# Nanobody mutations against an MpsC domain-containing protein

The target is the Na+-translocating membrane potential-generating system MpsC domain-containing protein, possibly just one domain of it.

Target sequence: MAEPQADAQLVSVTSVIANLVVRVTRDATGRGPTQARAYLNGDLVTVVMQDTLTKGEHTLVDFDRKELVLGTRRAFQEAMGPALIAGVEEATGRTVVAFLSSNSVDPDYSVESFILAPQKAALLV

Starting nanobody, numbered sequentially like the target: QVQLVESGGGLVQAGGSLRLSCAASGFTFSSVSMGWYRQAPGKEREFVAAIFKRGSFTYYADSVKGRFTISRDNAKNTVYLQMNSLKPEDTAVYYCAVLTINLYLGTLRVSYWGQGTQVTVSS

Structure prediction before any mutation:
Amino acid sequence: MAEPQADAQLVSVTSVIANLVVRVTRDATGRGPTQARAYLNGDLVTVVMQDTLTKGEHTLVDFDRKELVLGTRRAFQEAMGPALIAGVEEATGRTVVAFLSSNSVDPDYSVESFILAPQKAALLV
Amino acid sequence: QVQLVESGGGLVQAGGSLRLSCAASGFTFSSVSMGWYRQAPGKEREFVAAIFKRGSFTYYADSVKGRFTISRDNAKNTVYLQMNSLKPEDTAVYYCAVLTINLYLGTLRVSYWGQGTQVTVSS
């Protein structure tokens, strides 16, 4: 039998989601955030990331050109969307019906939000 | 009958490498996520790595990140753990696991365990 003991370390889905989003972001942009935290509450998954700007982007913000940085972030988030959605669906076992992104350059934050399909599944059991 | 059979364990010097394999049968391998756990004597069985059913998504414990790589070959119904830069604290019995998601707790849950393979890293 393949059941040698009862207790094992628990692994949270929010930790898996945060790690996934950091990895996809790093793979797409060449630099991931240094901090990320995921939340799952009802039908909403939110990932908050900090410290996402490159040195060059910081320079653009310092010279009052933050609109260029925000535009680039939006483009990367759109490109990353399919991979992020797929990962969140695998990690939660639920369907993502909407993907939303928001950015701040000062302070340096990015938020990825995923709306999950409403849980009417209990009625279908 | 679900079966998970680990192999590739053994004795290795610190800094060395090992590759563990886990041959799976009795279920649709490509439809489940797989993982590796390890247990040193007197300690809780700890998470090492997970690979999700699509194969491109992986997750690692901080203690092994950058040194270990989990992979799967769905054609061979096999999951692998490549262990590099081994340290004495990696000494443990390593278990292959079938993973599911506990939607109520928001955690990964082990549905089936393998029998384990011993890895011993000497200094």

All structures and binding effects here are computed, and only experiments could confirm them.

## Trial 1: F52→N/T58→D

Should the F52→N/T58→D binder hold the target less well than the starting design, our first incumbent? Yes, it is predicted to bind far worse.

In the binder's CDR2, F52 packs against target V16, E90 and A91, while T58 hydrogen-bonds to target R23. The variant has no reliable pose. Losing an aromatic ring from a largely nonpolar patch may be costly, but neither mutation is tested alone.

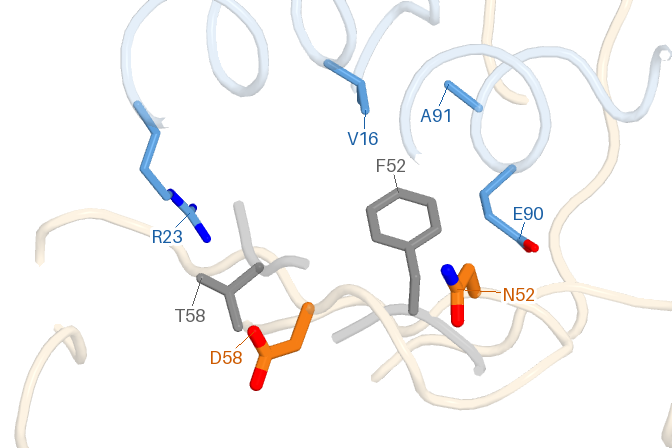
F52→N/T58→D near target V16, R23, E90 and A91, with old side chains gray, new ones orange and target residues blue. Each close-up shows one of several predicted models, with close polar atoms joined by dashes; the discussion ignores those that don't recur across predictions.

## Trial 2: F52→Y/I101→W

Is F52→Y/I101→W tolerated? No, predicted affinity falls sharply.

The binder's F52 and CDR3 residue I101 both touch target A91, and I101 also reaches T92. Enlarging both may crowd this helix end, though the model settles on no pose that could show it.

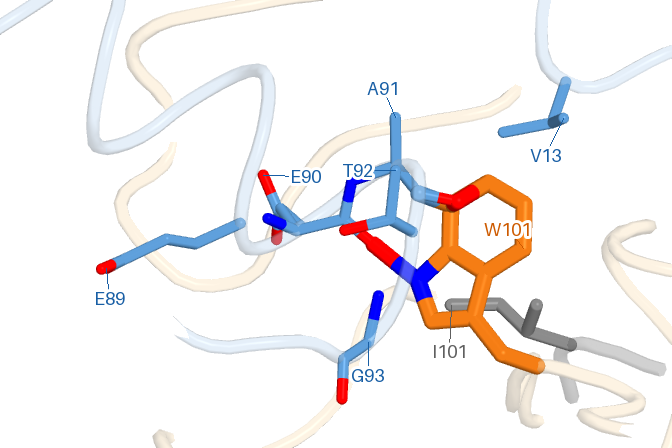
I101→W near target V13, A91 and T92.

## Trial 3: K53→R/Y59→N

Weaker or stronger: the binder with K53→R/Y59→N? Neither, by prediction, so the incumbent stays.

In CDR2, K53 only grazes target E90, whereas R53 packs on E90 and G93 and hydrogen-bonds to the E89 backbone. Binder Y59 covers target V11, S15, V16 and N19, but N59 keeps only V11. The pose shifts: binder F52 gains target V11 and V13, while framework R45 and F47 lose their backbone hydrogen bonds to target Q9. Gains and losses appear to cancel.

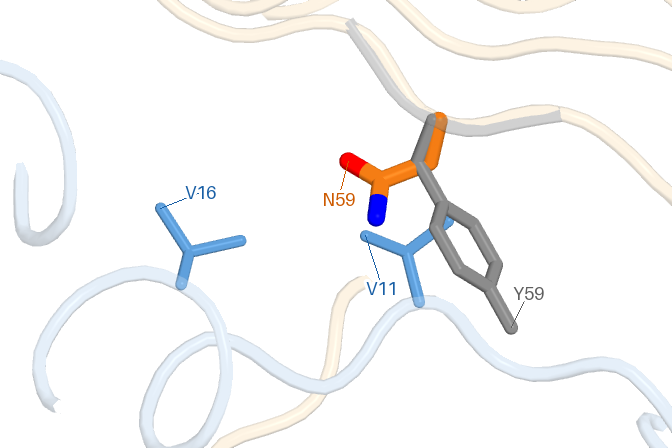
Y59→N near target V11 and V16, with the old binder overlaid on the new pose.

## Trial 4: K53→R

K53→R alone: keep or toss? Toss; modelled binding is much worse.

Binder K53's light touch on target E90 gives way to an unresolved complex. The arginine contacts of trial 3 may depend on the shifted pose seen with N59.

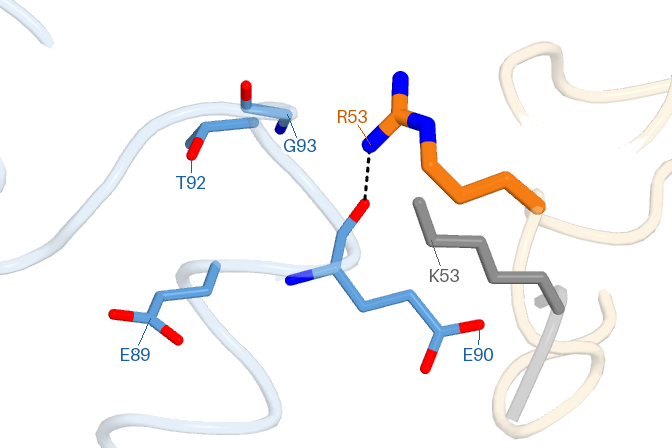
K53→R near target E89, E90 and G93.

## Trial 5: Y59→D

Would we expect Y59→D to bind worse than the incumbent? Yes, and by a wide margin.

Aspartate replaces the binder ring covering target V11, S15, V16 and N19, and no dependable pose emerges. Charge beside two valines may be unfavorable, since the similarly sized but neutral asparagine is tolerated, at least alongside R53.

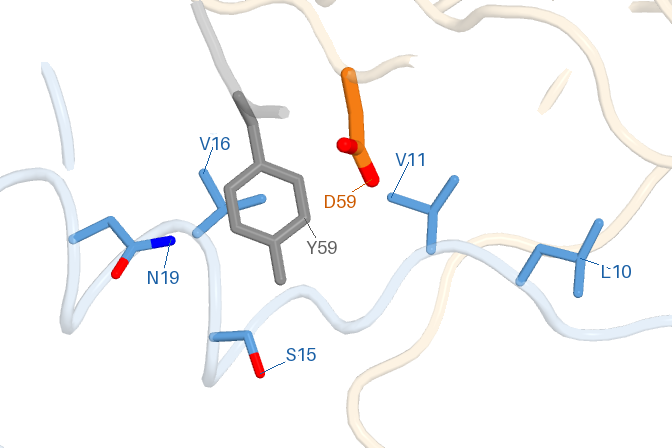
Y59→D near target V11, S15, V16 and N19.

## Trial 6: K53→H

Can the binder take K53→H without losing affinity? No, the computed loss is large.

The histidine variant cannot be placed with confidence. Binder K53 hardly meets target E90, so its contacts do not explain this sensitivity.

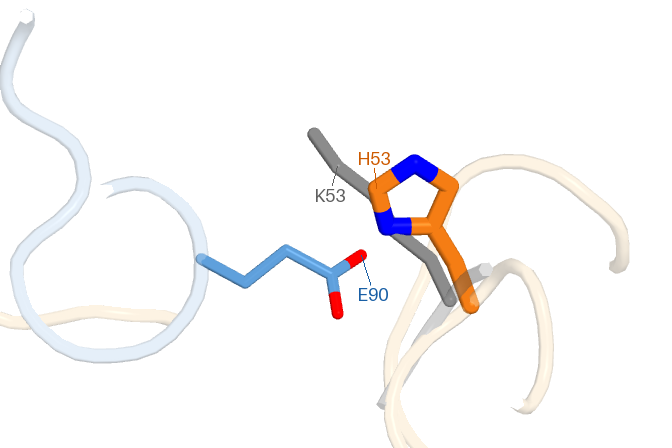
K53→H near target E90, with the variant overlaid on the earlier pose.

## Trial 7: T58→W

Does T58→W make binding weaker or stronger? Stronger, in the prediction, and this becomes the incumbent.

Binder T58 hydrogen-bonds to target R23, whereas W58 packs against it. A broad aromatic face suits arginine's flat, charged group, which plausibly explains the gain. Elsewhere, binder R45 adds a backbone hydrogen bond with target D7, and binder W113 loses touch with target E3.

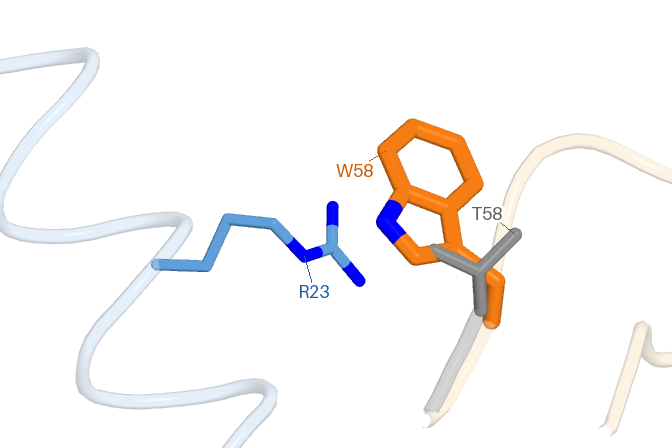
T58→W beside target R23.

## Trial 8: Y59→F

Keep or toss Y59→F? Toss; predicted binding drops steeply.

Only a hydroxyl is removed from the binder ring lying on target V11, S15, V16 and N19, yet the pose becomes uncertain. A polar tip may matter near S15 and N19, but Y59 shows no hydrogen bond to support that idea.

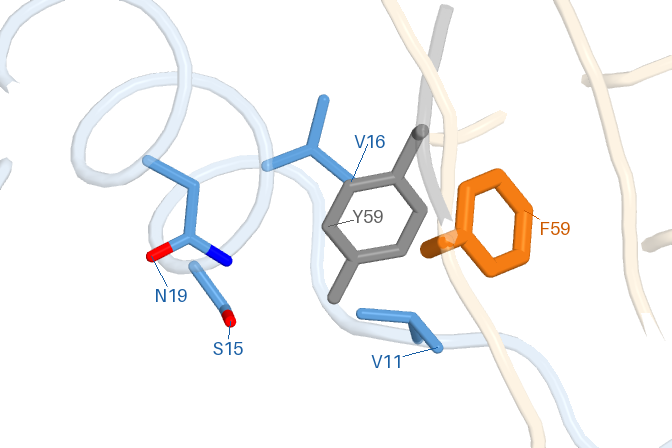
Y59→F near target V11, S15, V16 and N19.

## Trial 9: R54→K/S56→Y

Should R54→K/S56→Y bind less well than the incumbent? Yes, it is expected to be much weaker.

In CDR2, R54 packs on target E90 and forms a salt bridge with it, while S56 has no steady contact. The variant yields no trustworthy pose. Lysine may match E90 less well, or tyrosine may be too bulky; the trial cannot separate these possibilities.

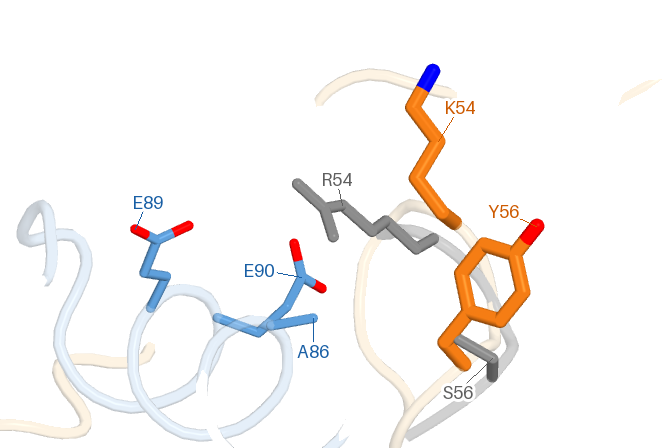
R54→K/S56→Y near target A86, E89 and E90, with the variant overlaid on the earlier pose.

## Trial 10: Y59→E/L108→V

Does affinity survive Y59→E/L108→V? No, much of the predicted affinity is lost.

Binder Y59 and CDR3 residue L108 both pack on target V11, and L108 also pairs with its backbone. The variant lacks a convincing pose. An acid at 59 echoes trial 5, although shortening L108 could also contribute.

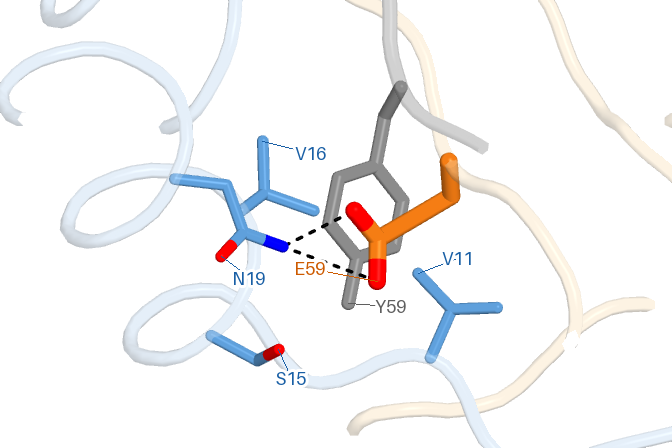
Y59→E near target V11, S15, V16 and N19.

## Trial 11: I101→T

Is the binder weaker or stronger with I101→T? Neither; modelled binding is about the same, and I101 stays.

Both binder side chains pack on target T92, and threonine adds a hydrogen bond to the A91 backbone. That bond may simply offset the smaller nonpolar surface.

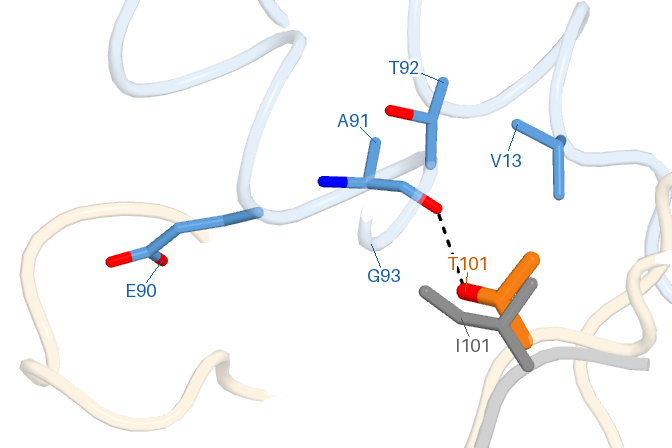
I101→T near target A91 and T92.

## Trial 12: W58→L

W58→L: keep or toss, for binding? Toss; the prediction is far worse.

Binder W58 rests on target R23, but with leucine no clear pose is found. Leucine offers neither tryptophan's aromatic face nor threonine's hydrogen bond, so nonpolar bulk alone seems insufficient.

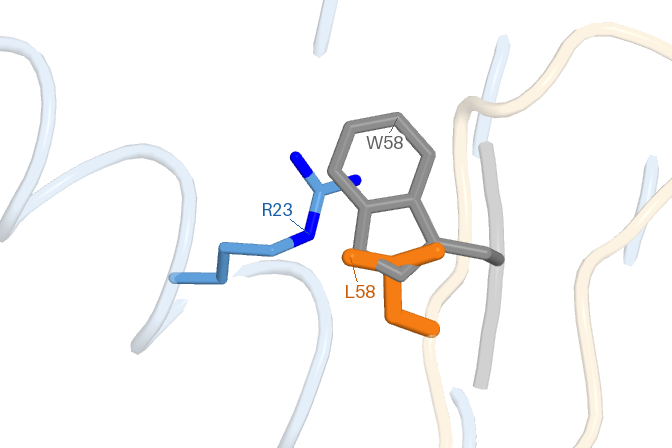
W58→L beside target R23.

## Trial 13: L103→R/Y104→R

Would L103→R/Y104→R bind worse than the incumbent? No, it should bind better, and both mutations carry forward.

In CDR3, L103 only brushes target T92 and Q119, and Y104 has no lasting contact. R103 hydrogen-bonds to the target's G93 backbone and packs on R94 and Q119. R104 packs on the target's last residues, L124 and V125, and hydrogen-bonds to their backbone. Binder R45 loses its bond with target D7.

Arginine's reach and hydrogen-bond donors probably suit these backbone oxygens, but neither mutation can take the credit alone.

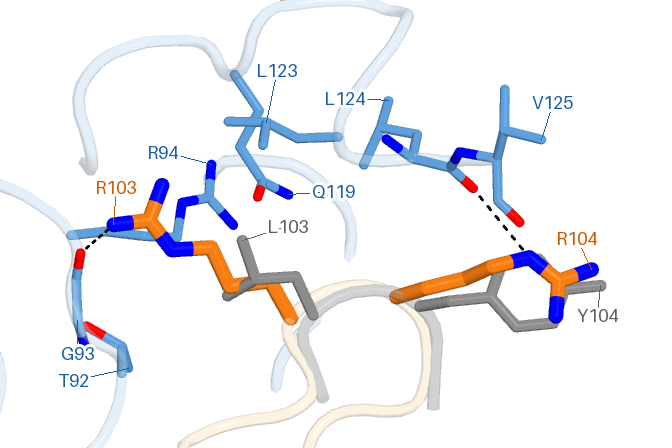
L103→R/Y104→R near target G93, R94, Q119, L124 and V125.

## Trial 14: G106→N

Is G106→N tolerated? Yes, predicted affinity even improves, giving a new incumbent.

In CDR3, G106 makes a backbone-to-backbone hydrogen bond with target V13. N106 preserves it and also packs on L40, in a target strand. The gain probably comes from adding contact where glycine has no side chain.

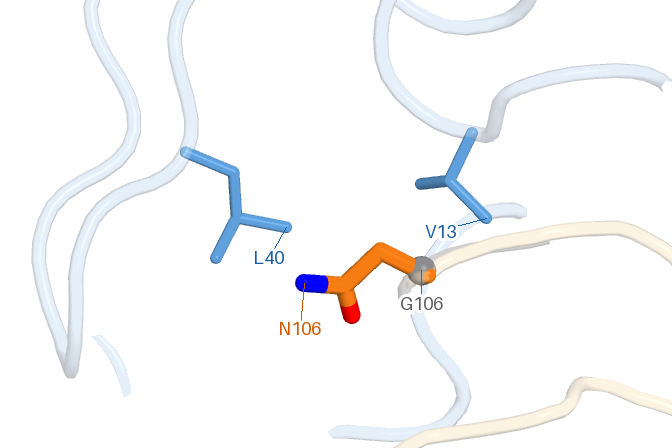
G106→N near target V13 and L40.

## Trial 15: G55→T

Weaker or stronger with G55→T? Neither; computed binding is about level, and G55 stays.

Neither residue at this CDR2 position steadily touches the target. Elsewhere, binder I101 gains target A91, while binder F52 loses A91 and F57 loses A86. Binder R103 gives up its bond to target G93 and sits near the like-charged R94. These changes bring no net predicted benefit.

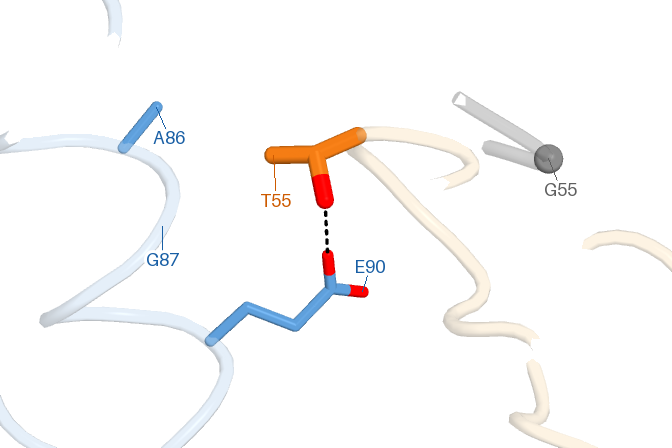
G55→T near target A86, G87 and E90, with the old binder overlaid on the new pose.

## The overall best design

The design from trial 14 carries T58→W/L103→R/Y104→R/G106→N. It is predicted to bind far better than the start, with a confidently modelled interface.

Final sequence: QVQLVESGGGLVQAGGSLRLSCAASGFTFSSVSMGWYRQAPGKEREFVAAIFKRGSFWYYADSVKGRFTISRDNAKNTVYLQMNSLKPEDTAVYYCAVLTINRRLNTLRVSYWGQGTQVTVSS

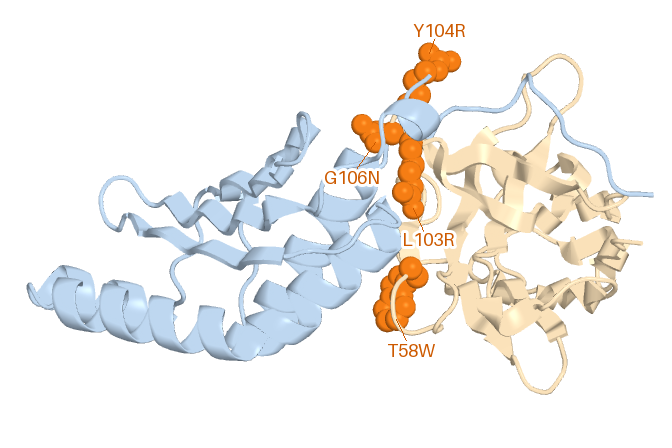
The final complex, with the target pale blue, the binder pale orange and the mutated side chains as orange spheres.

## What this target wants from a binder

The predictions favor a binder that grips the target's N-terminal stretch through its backbone. Binder R45 and F47 hydrogen-bond with target Q9, L108 with V11, and N106 with V13. Framework Y37 and W113 add packing on target A8.

On the target's helices, they favor aromatic CDR2 side chains: F52 on V16 and A91, F57 on A86 and G87, W58 on R23, and Y59 across V11, S15, V16 and N19. Binder R54 supplies the salt bridge to target E90.

In CDR3, the models accept isoleucine or threonine at 101 and prefer asparagine to glycine at 106. They also favor arginines at 103 and 104 as a pair, though only R103 keeps steady contacts in the final model, with target G93 and Q119.

The predictions argue against leucine at binder position 58, acids or phenylalanine at 59, and arginine or histidine alone at 53. Changes at 52, 54, 56 and 108 fare poorly too, but appear only in pairs, so their individual costs remain unknown.